The target was a glyoxalase-like domain protein from Planctomycetota, possibly a single domain of a longer chain.

Target sequence: MKLHHIGVPVKEKMPDMMNFEPIKCWATDPETTPGRVEYLFFEPGSPITEPVTSVPHLAYRVDNFQEAIQGKQCVVGPMEVVPGLWIGFFWEDGNLIEYHEVPKA

Its site spanned strands and loops. The strands contributed H4, M18, F20, W26, R61 and E101, while the loops supplied K2, the acidic D29, E31 and D63, and the tail from V102 to A105.

The binder was a 120-residue nanobody, numbered here sequentially along the chain and not by an antibody scheme.

Starting sequence: QVQLVESGGGLVQAGGSLRLSCAASGSISDFYLMGWYRQAPGKQREVVATSIIDTYKNYADSVKGRFTISRDNDKNTVDLQMNNLKPEDTADYYCRAERRVGGDYYEDYWGQGTQVTVSS

Folding the sequences together gives this model.
């Protein structure tokens, strides 16, 4: 399993953020930041809640979300953000972990 | 293995339009994300527009309402229509594509860039 990005929540929208409306979130692109960091600003009313809105997380892209999340106790999600895009957050060994699956092409 | 080749850059007057195309040597239907990035001299690379499959399109605030990303499966290209161009849009523009690889692995590919210059 390969680390995709490190999510870092911030308190204010930053320049060069893009809006991902389905979860009321603004994010930088890990391809444009050192260390593959994704800075995240969550608008009020986002379905993404604490601890994700204040704690950095390690995000992994998984091929089969339902298999990968089996036996995990999600603190946020599991949820299908848009068709085919699944996301879930859980604690593992003191770290906040995100698994996500991207839509099949 | 996949190559991305950008075209359509050039010199244009402010207020004008350009259409960039990114041709892929493999099928673009294999890529869940395709996008355009740009880099002006002396600046860091920034995201311009992305398309997750053909459904979810996102734009940088600086180009929203002026630029449109689209996929052309018949030509096997991802295109960026740039309207109402401004001098601050001057940059090298790069195509990027991501596809899933078996297991939890990911491949991404970058083109070599096409130059856009917007004169006032």
């Amino acid at each position: 399993m390969k680390l995709h990005h490190i999510g870092v929540p911030v308190k204010e929208k930053m320049p060069d953020m893009m809006n991902f409306e389905p979860i009321k979130c603004w994010a930088t692109d890990p391809e444009t930041t050192p260390g593959r960091v994704e800075y995240l600003f969550f608008e009020p009313g986002s379905p993404i809640t604490e601890p994700v809105t204040s704690v950095p997380h390690l995000a992994y892209r998984v091929d089969n979300f339902q298999e990968a999340i089996q036996g995990k106790q999600c603190v946020v999600g599991p949820m299908e953000v848009v068709p085919g895009l699944w996301i879930g957050f859980f604690w593992e060994d003191g770290n906040l972990i995100e698994y996500h699956e991207v839509p099949k092409a | 293995q996949v190559q991305l080749v950008e075209s359509g850059g050039g010199l244009v007057q402010a207020g004008g339009s350009l259409r960039l195309s990114c041709a892929a040597s493999g099928s673009i239907s294999d890529f869940y994300l395709m996008g355009w990035y740009r880099q002006a001299p002396g600046k860091q690379r920034e995201v311009v527009a992305t398309s997750i499959i053909d459904t979810y399109k996102n734009y940088a605030d600086s180009v929203k309402g002026r630029f449109t990303i689209s996929r052309d499966n018949d030509k096997n290209t991802v295109d960026l229509q740039m309207n109402n161009l401004k001098p601050e849009d001057t940059a090298d523009y790069y195509c990027r594509a991501e596809r899933r690889v078996g297991g939890d692995y990911y491949e991404d590919y970058w083109g070599q860039g096409t130059q856009v210059t917007v004169s006032s």

All structures and outcomes below were computed, and none was tested in the laboratory. Each variant was made from the best design so far, the incumbent, and compared with it. The first incumbent was the starting design, which had no reliable placement on the target.

## Variant 1: G103I

With G103I in CDR3, predicted affinity was lower. A branched hydrophobic side chain replaced a flexible glycine, but neither design settled into a dependable pose, so contacts could not explain the result. The change was dropped.

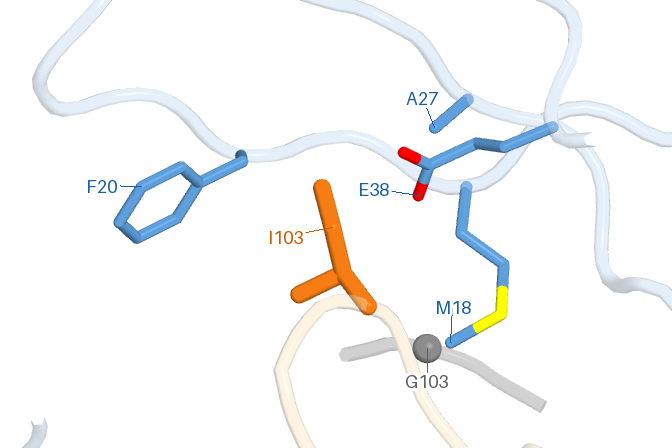
G103I near target M18, F20, A27 and E38, with the old binder laid onto the new pose, the old residue gray, the new one orange and target residues blue. Each close-up shows one of several predicted models, with close polar atoms joined by dashes; some don't hold up in repeat predictions, and the text doesn't count them.

## Variant 2: D104Y and Y106S

The CDR3 pair D104Y and Y106S weakened the modelled interaction. It removed a charge and effectively moved an aromatic ring along the loop. The binder's placement remained uncertain, leaving no contacts to interpret, and the starting design stayed.

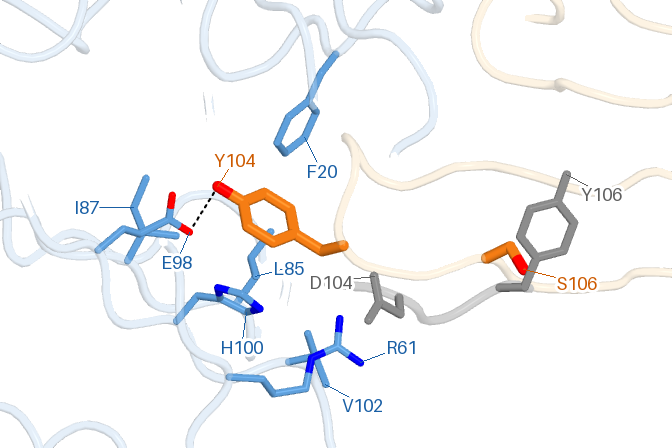
D104Y and Y106S near target F20, R61, L85 and V102, with the old binder laid onto the new pose.

## Variant 3: R100D and G103R

When R100D and G103R were combined in CDR3, predicted affinity fell. The pair relocated a positive charge and added a negative one. Without a trustworthy pose the cause was unknown, and both changes were discarded.

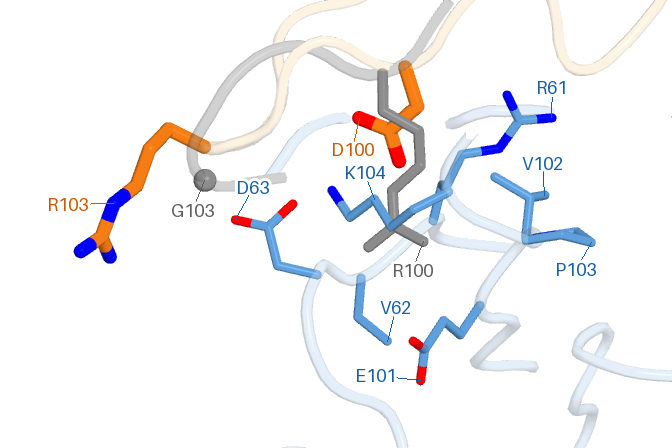
R100D and G103R with target R61, D63, E101 and K104.

## Variant 4: D108T

D108T in CDR3 made the modelled interaction far stronger, and this variant became the incumbent. The binder now adopted a defined pose, although T108 itself made no lasting contact with the target. Target E31 lay nearby, so replacing aspartate with neutral threonine may have relieved repulsion between like charges. A residue can matter without touching its partner.

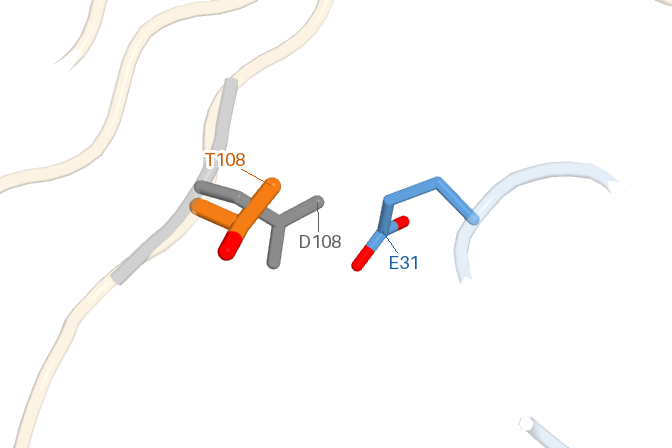
D108T with target E31.

## Variant 5: D30Y

The modelled interface deteriorated sharply with D30Y in CDR1. Binder D30 had only grazed target A105, whereas the tyrosine rested against K104 and A105. Elsewhere, binder Y106 gained contact with target V102, but binder N58 lost its hydrogen bond to the backbone of target N19. The bulky ring may have shifted the binder, gaining local packing at a cost across the interface. It was not kept.

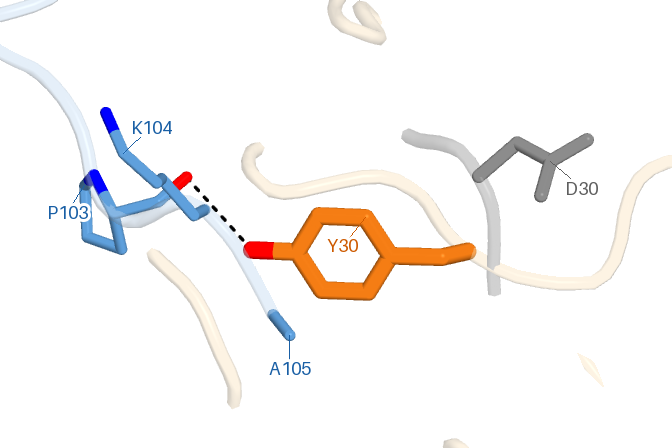
D30Y with target P103, K104 and A105.

## Variant 6: Y106W

Y106W in CDR3 raised predicted affinity and was carried forward. The tyrosine had lain against target H4 and R61; tryptophan retained those contacts and reached K2. Binder Y32 also traded packing against target P103 for R61. A more hydrophobic ring without the phenolic hydroxyl may have better suited this patch, where histidine and arginine offer flat faces, though the contacts alone did not establish the cause.

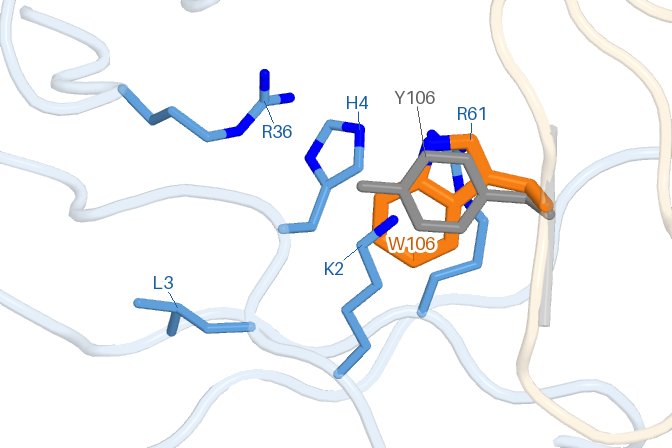
Y106W with target K2, L3, H4, R36 and R61.

## Variant 7: Y32F

After Y32F in CDR1, the modelled interaction was weaker. Phenylalanine still sat against target R61 and V102 but lacked the hydroxyl that had hydrogen-bonded to R61. Binder Y56 gained a hydrogen bond to the backbone of target P83 and contact with P103, without making up the difference. A wholly nonpolar ring seemed less suitable beside the arginine, and Y32 stayed.

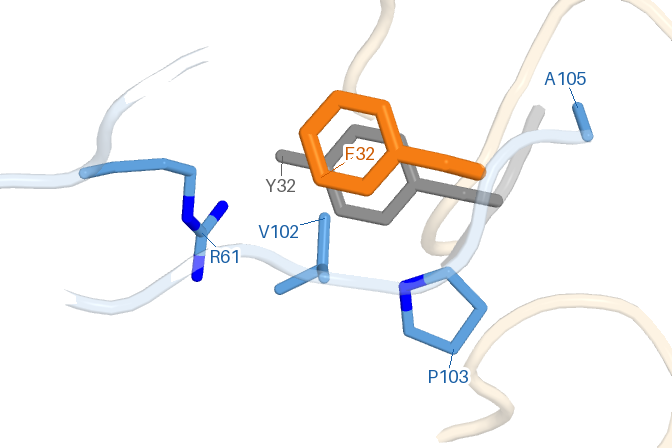
Y32F with target R61, V102, P103 and A105.

## Variant 8: F31M and W106M

Combining F31M in CDR1 with W106M in CDR3 gave much lower predicted affinity. Binder position 31 merely brushed target A105 before and after. At position 106, methionine kept contact with target R61 but lost K2 and H4. Exchanging that rigid aromatic face for a flexible chain was a plausible cause, although the changes were never separated. Neither was retained.

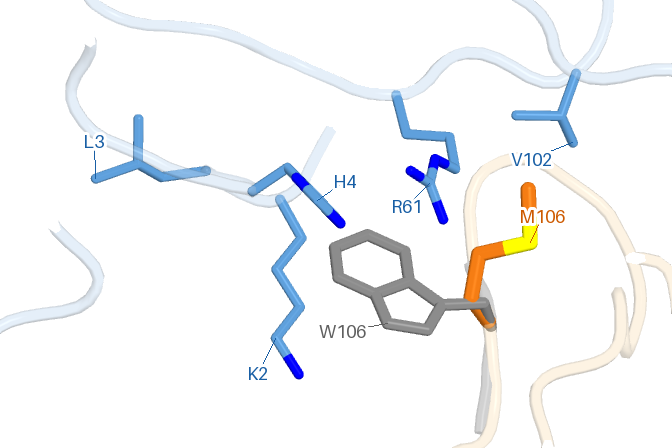
W106M with target K2, H4, R61 and V102.

## Variant 9: W106F

W106F left predicted affinity about the same. Phenylalanine at this CDR3 position gave up target K2 and H4, stayed against R61 and picked up V62, while binder Y105 lost contact with target K2. This suggested that a hydrophobic aromatic ring beside R61 mattered more than reaching K2 or H4. The incumbent kept W106.

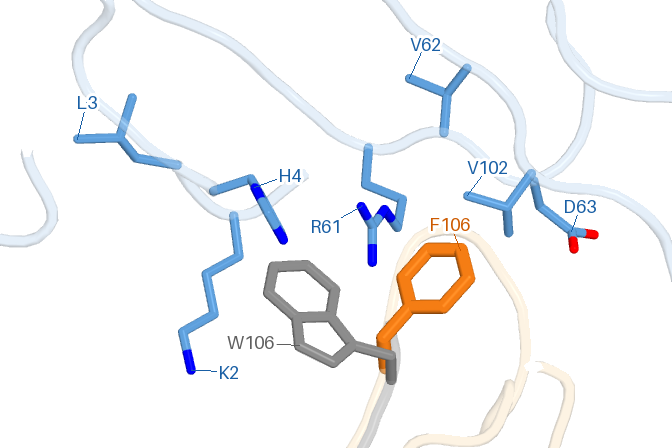
W106F with target K2, H4, R61 and V62.

## Variant 10: D30S and K57T

With D30S in CDR1 and K57T in CDR2, the modelled interface improved, and both entered the incumbent. Serine skimmed target A105 just as aspartate had, and binder position 57 made no persistent target contact in either form. Each change replaced a charged side chain with a small polar one, but the contacts did not explain the gain, and neither could be credited alone.

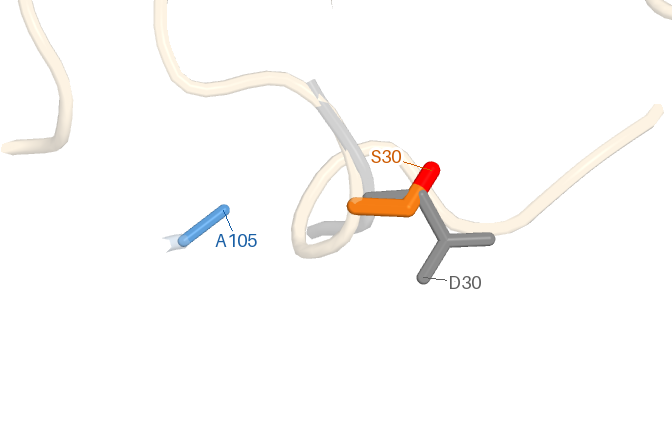
D30S with target A105.

## Variant 11: Y59M and E98P

Y59M in CDR2 together with E98P in CDR3 greatly weakened the modelled interaction. Binder Y59 had touched target M18 only lightly, while binder E98 had formed a salt bridge with target R61 despite lying near the like-charged E31. The variant had no dependable pose and was rejected. Proline cannot form that bridge and may also have distorted the loop, though a contribution from Y59M could not be excluded.

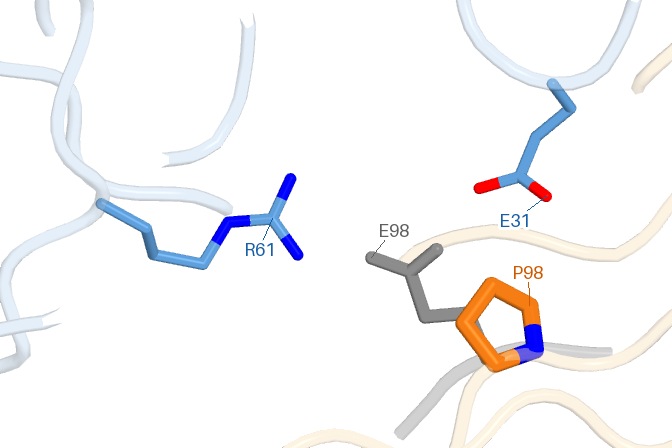
E98P with target E31 and R61, the variant laid onto the earlier design's pose.

## Variant 12: D104G and Y105L

Predicted affinity was higher with D104G and Y105L in CDR3, and the pair was adopted. Binder D104 had rested against target M1 and V62; now the backbones of G104 and neighboring G103 hydrogen-bonded to target D63. Leucine preserved the tyrosine's packing against target K2. Glycine's flexibility and lack of charge may have let the loop approach the acidic D63, but its effect was not isolated from that of Y105L.

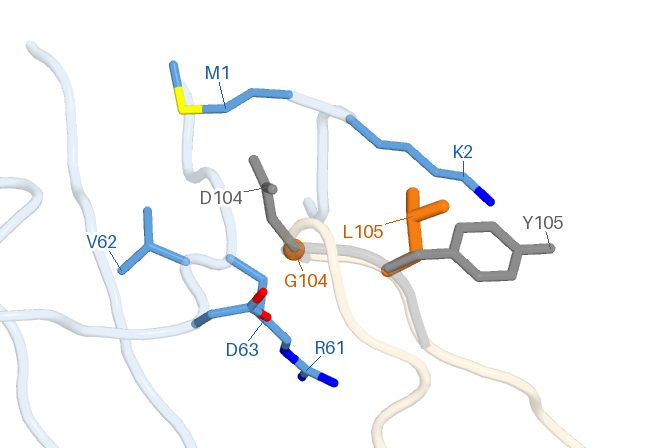
D104G and Y105L with target M1, K2, V62 and D63.

## Variant 13: R100T and L105G

R100T and L105G, both in CDR3, left the modelled interaction essentially as strong as before. Binder R100 had formed a salt bridge with target E101, hydrogen-bonded to the backbones of D63 and V102, and lain against V102 and K104. Threonine only grazed V102, and G105 replaced leucine's packing with faint contact to target K2 and D63.

New hydrogen bonds may have compensated: binder Q44 reached the backbone of target T32, and binder G103 paired backbone to backbone with target M1. The incumbent was retained.

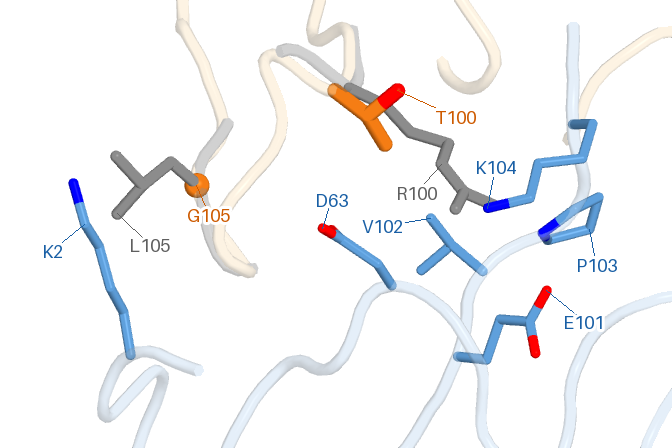
R100T and L105G with target K2, D63, E101, V102 and K104.

## Variant 14: Y56R

Y56R in CDR2 caused the modelled interface to deteriorate severely. Tyrosine had nestled against target F20, P22 and V82, and with arginine the binder could no longer be placed reliably. That hydrophobic patch probably suited an aromatic ring much better than a flexible, charged side chain. Y56 stayed.

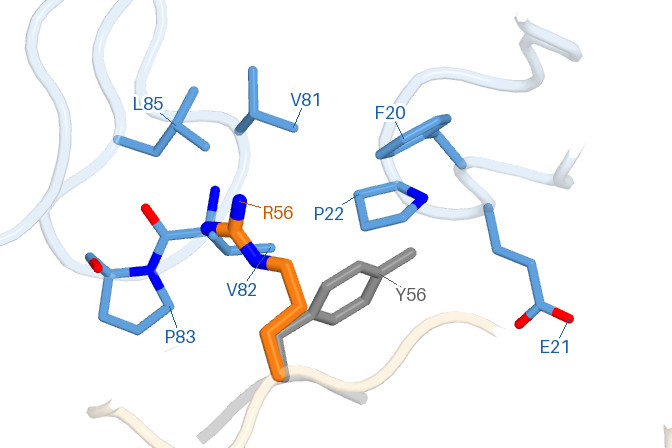
Y56R with target F20, P22 and V82, the variant laid onto the earlier design's pose.

## Variant 15: R96H and G104M

The CDR3 changes R96H and G104M lowered predicted affinity steeply and were discarded. Binder R96 had lain against target E31 and formed a salt bridge with it, while the G104 backbone had hydrogen-bonded to target D63. The variant had no settled pose. Histidine, shorter and mostly neutral, may have broken the bridge, or methionine may have crowded the loop; either or both could have been responsible.

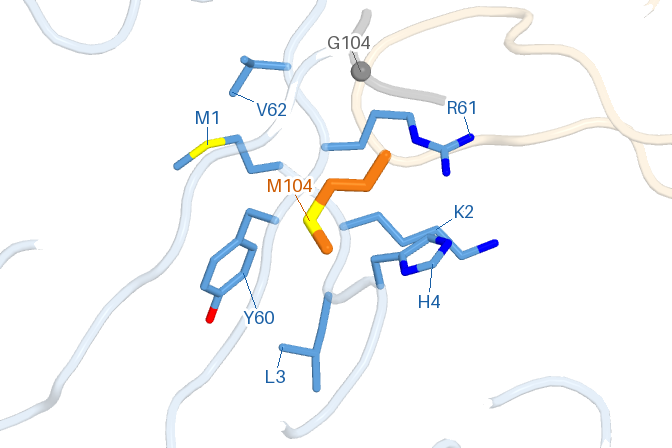
G104M with target M1, K2, R61 and V62, the variant laid onto the earlier design's pose.

## Variant 16: Y32H

With Y32H in CDR1, predicted affinity held roughly level, and the incumbent stood. Tyrosine had hydrogen-bonded to target R61 and packed against R61, V102 and P103, while histidine kept only V102. Binder Q44 gained a hydrogen bond to the backbone of target T32. The bond to R61 therefore appeared dispensable here. Together with Y32F, tested in an earlier incumbent, this hinted at a preference for a ring with some polarity.

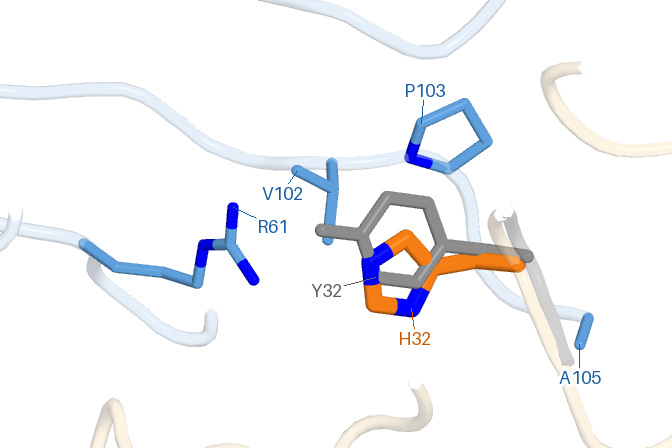
Y32H with target R61, V102, P103 and A105.

## The final design and the target's preferences

The best design was variant 12, which carried D30S, K57T, D104G, Y105L, Y106W and D108T. It had a well-defined modelled interface and far higher predicted affinity than the start.

Final sequence: QVQLVESGGGLVQAGGSLRLSCAASGSISSFYLMGWYRQAPGKQREVVATSIIDTYTNYADSVKGRFTISRDNDKNTVDLQMNNLKPEDTADYYCRAERRVGGGLWETYWGQGTQVTVSS

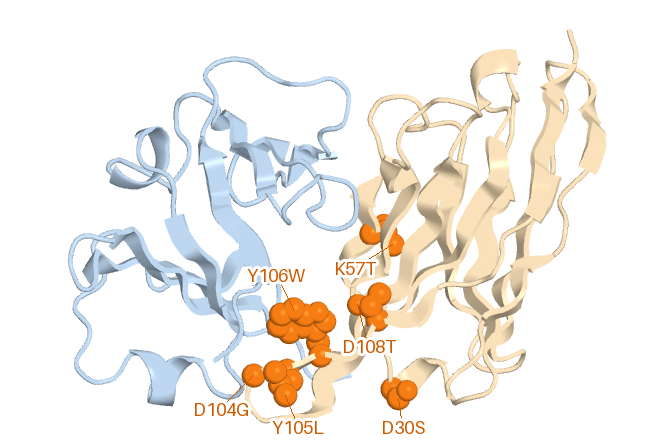
The final complex, with the target pale blue, the binder pale orange and side chains that differ from the start as orange spheres.

The predictions favored aromatic residues at separate parts of the site: binder Y56 against target F20, P22 and V82, tryptophan or phenylalanine at binder 106 beside target R61, and tyrosine or histidine at binder 32 against target V102. Complementary charges joined binder R96 to target E31 and binder E98 to target R61, although each was changed only in a pair. Binder Y37, V47, I52, I53, N58 and D61 added contacts but were never varied.

In the binder's CDR3, the predictions also favored neutral threonine over aspartate at 108, and a glycine-rich stretch at 103 and 104 offering its backbone to target D63. Binder R100 and L105 could be replaced together at little predicted cost. The changes to avoid were a bulky ring at binder 30, a positive charge at 56, a wholly nonpolar ring at 32 and, on the less certain evidence of paired changes, loss of the ring at 106 or the salt bridges at 96 and 98.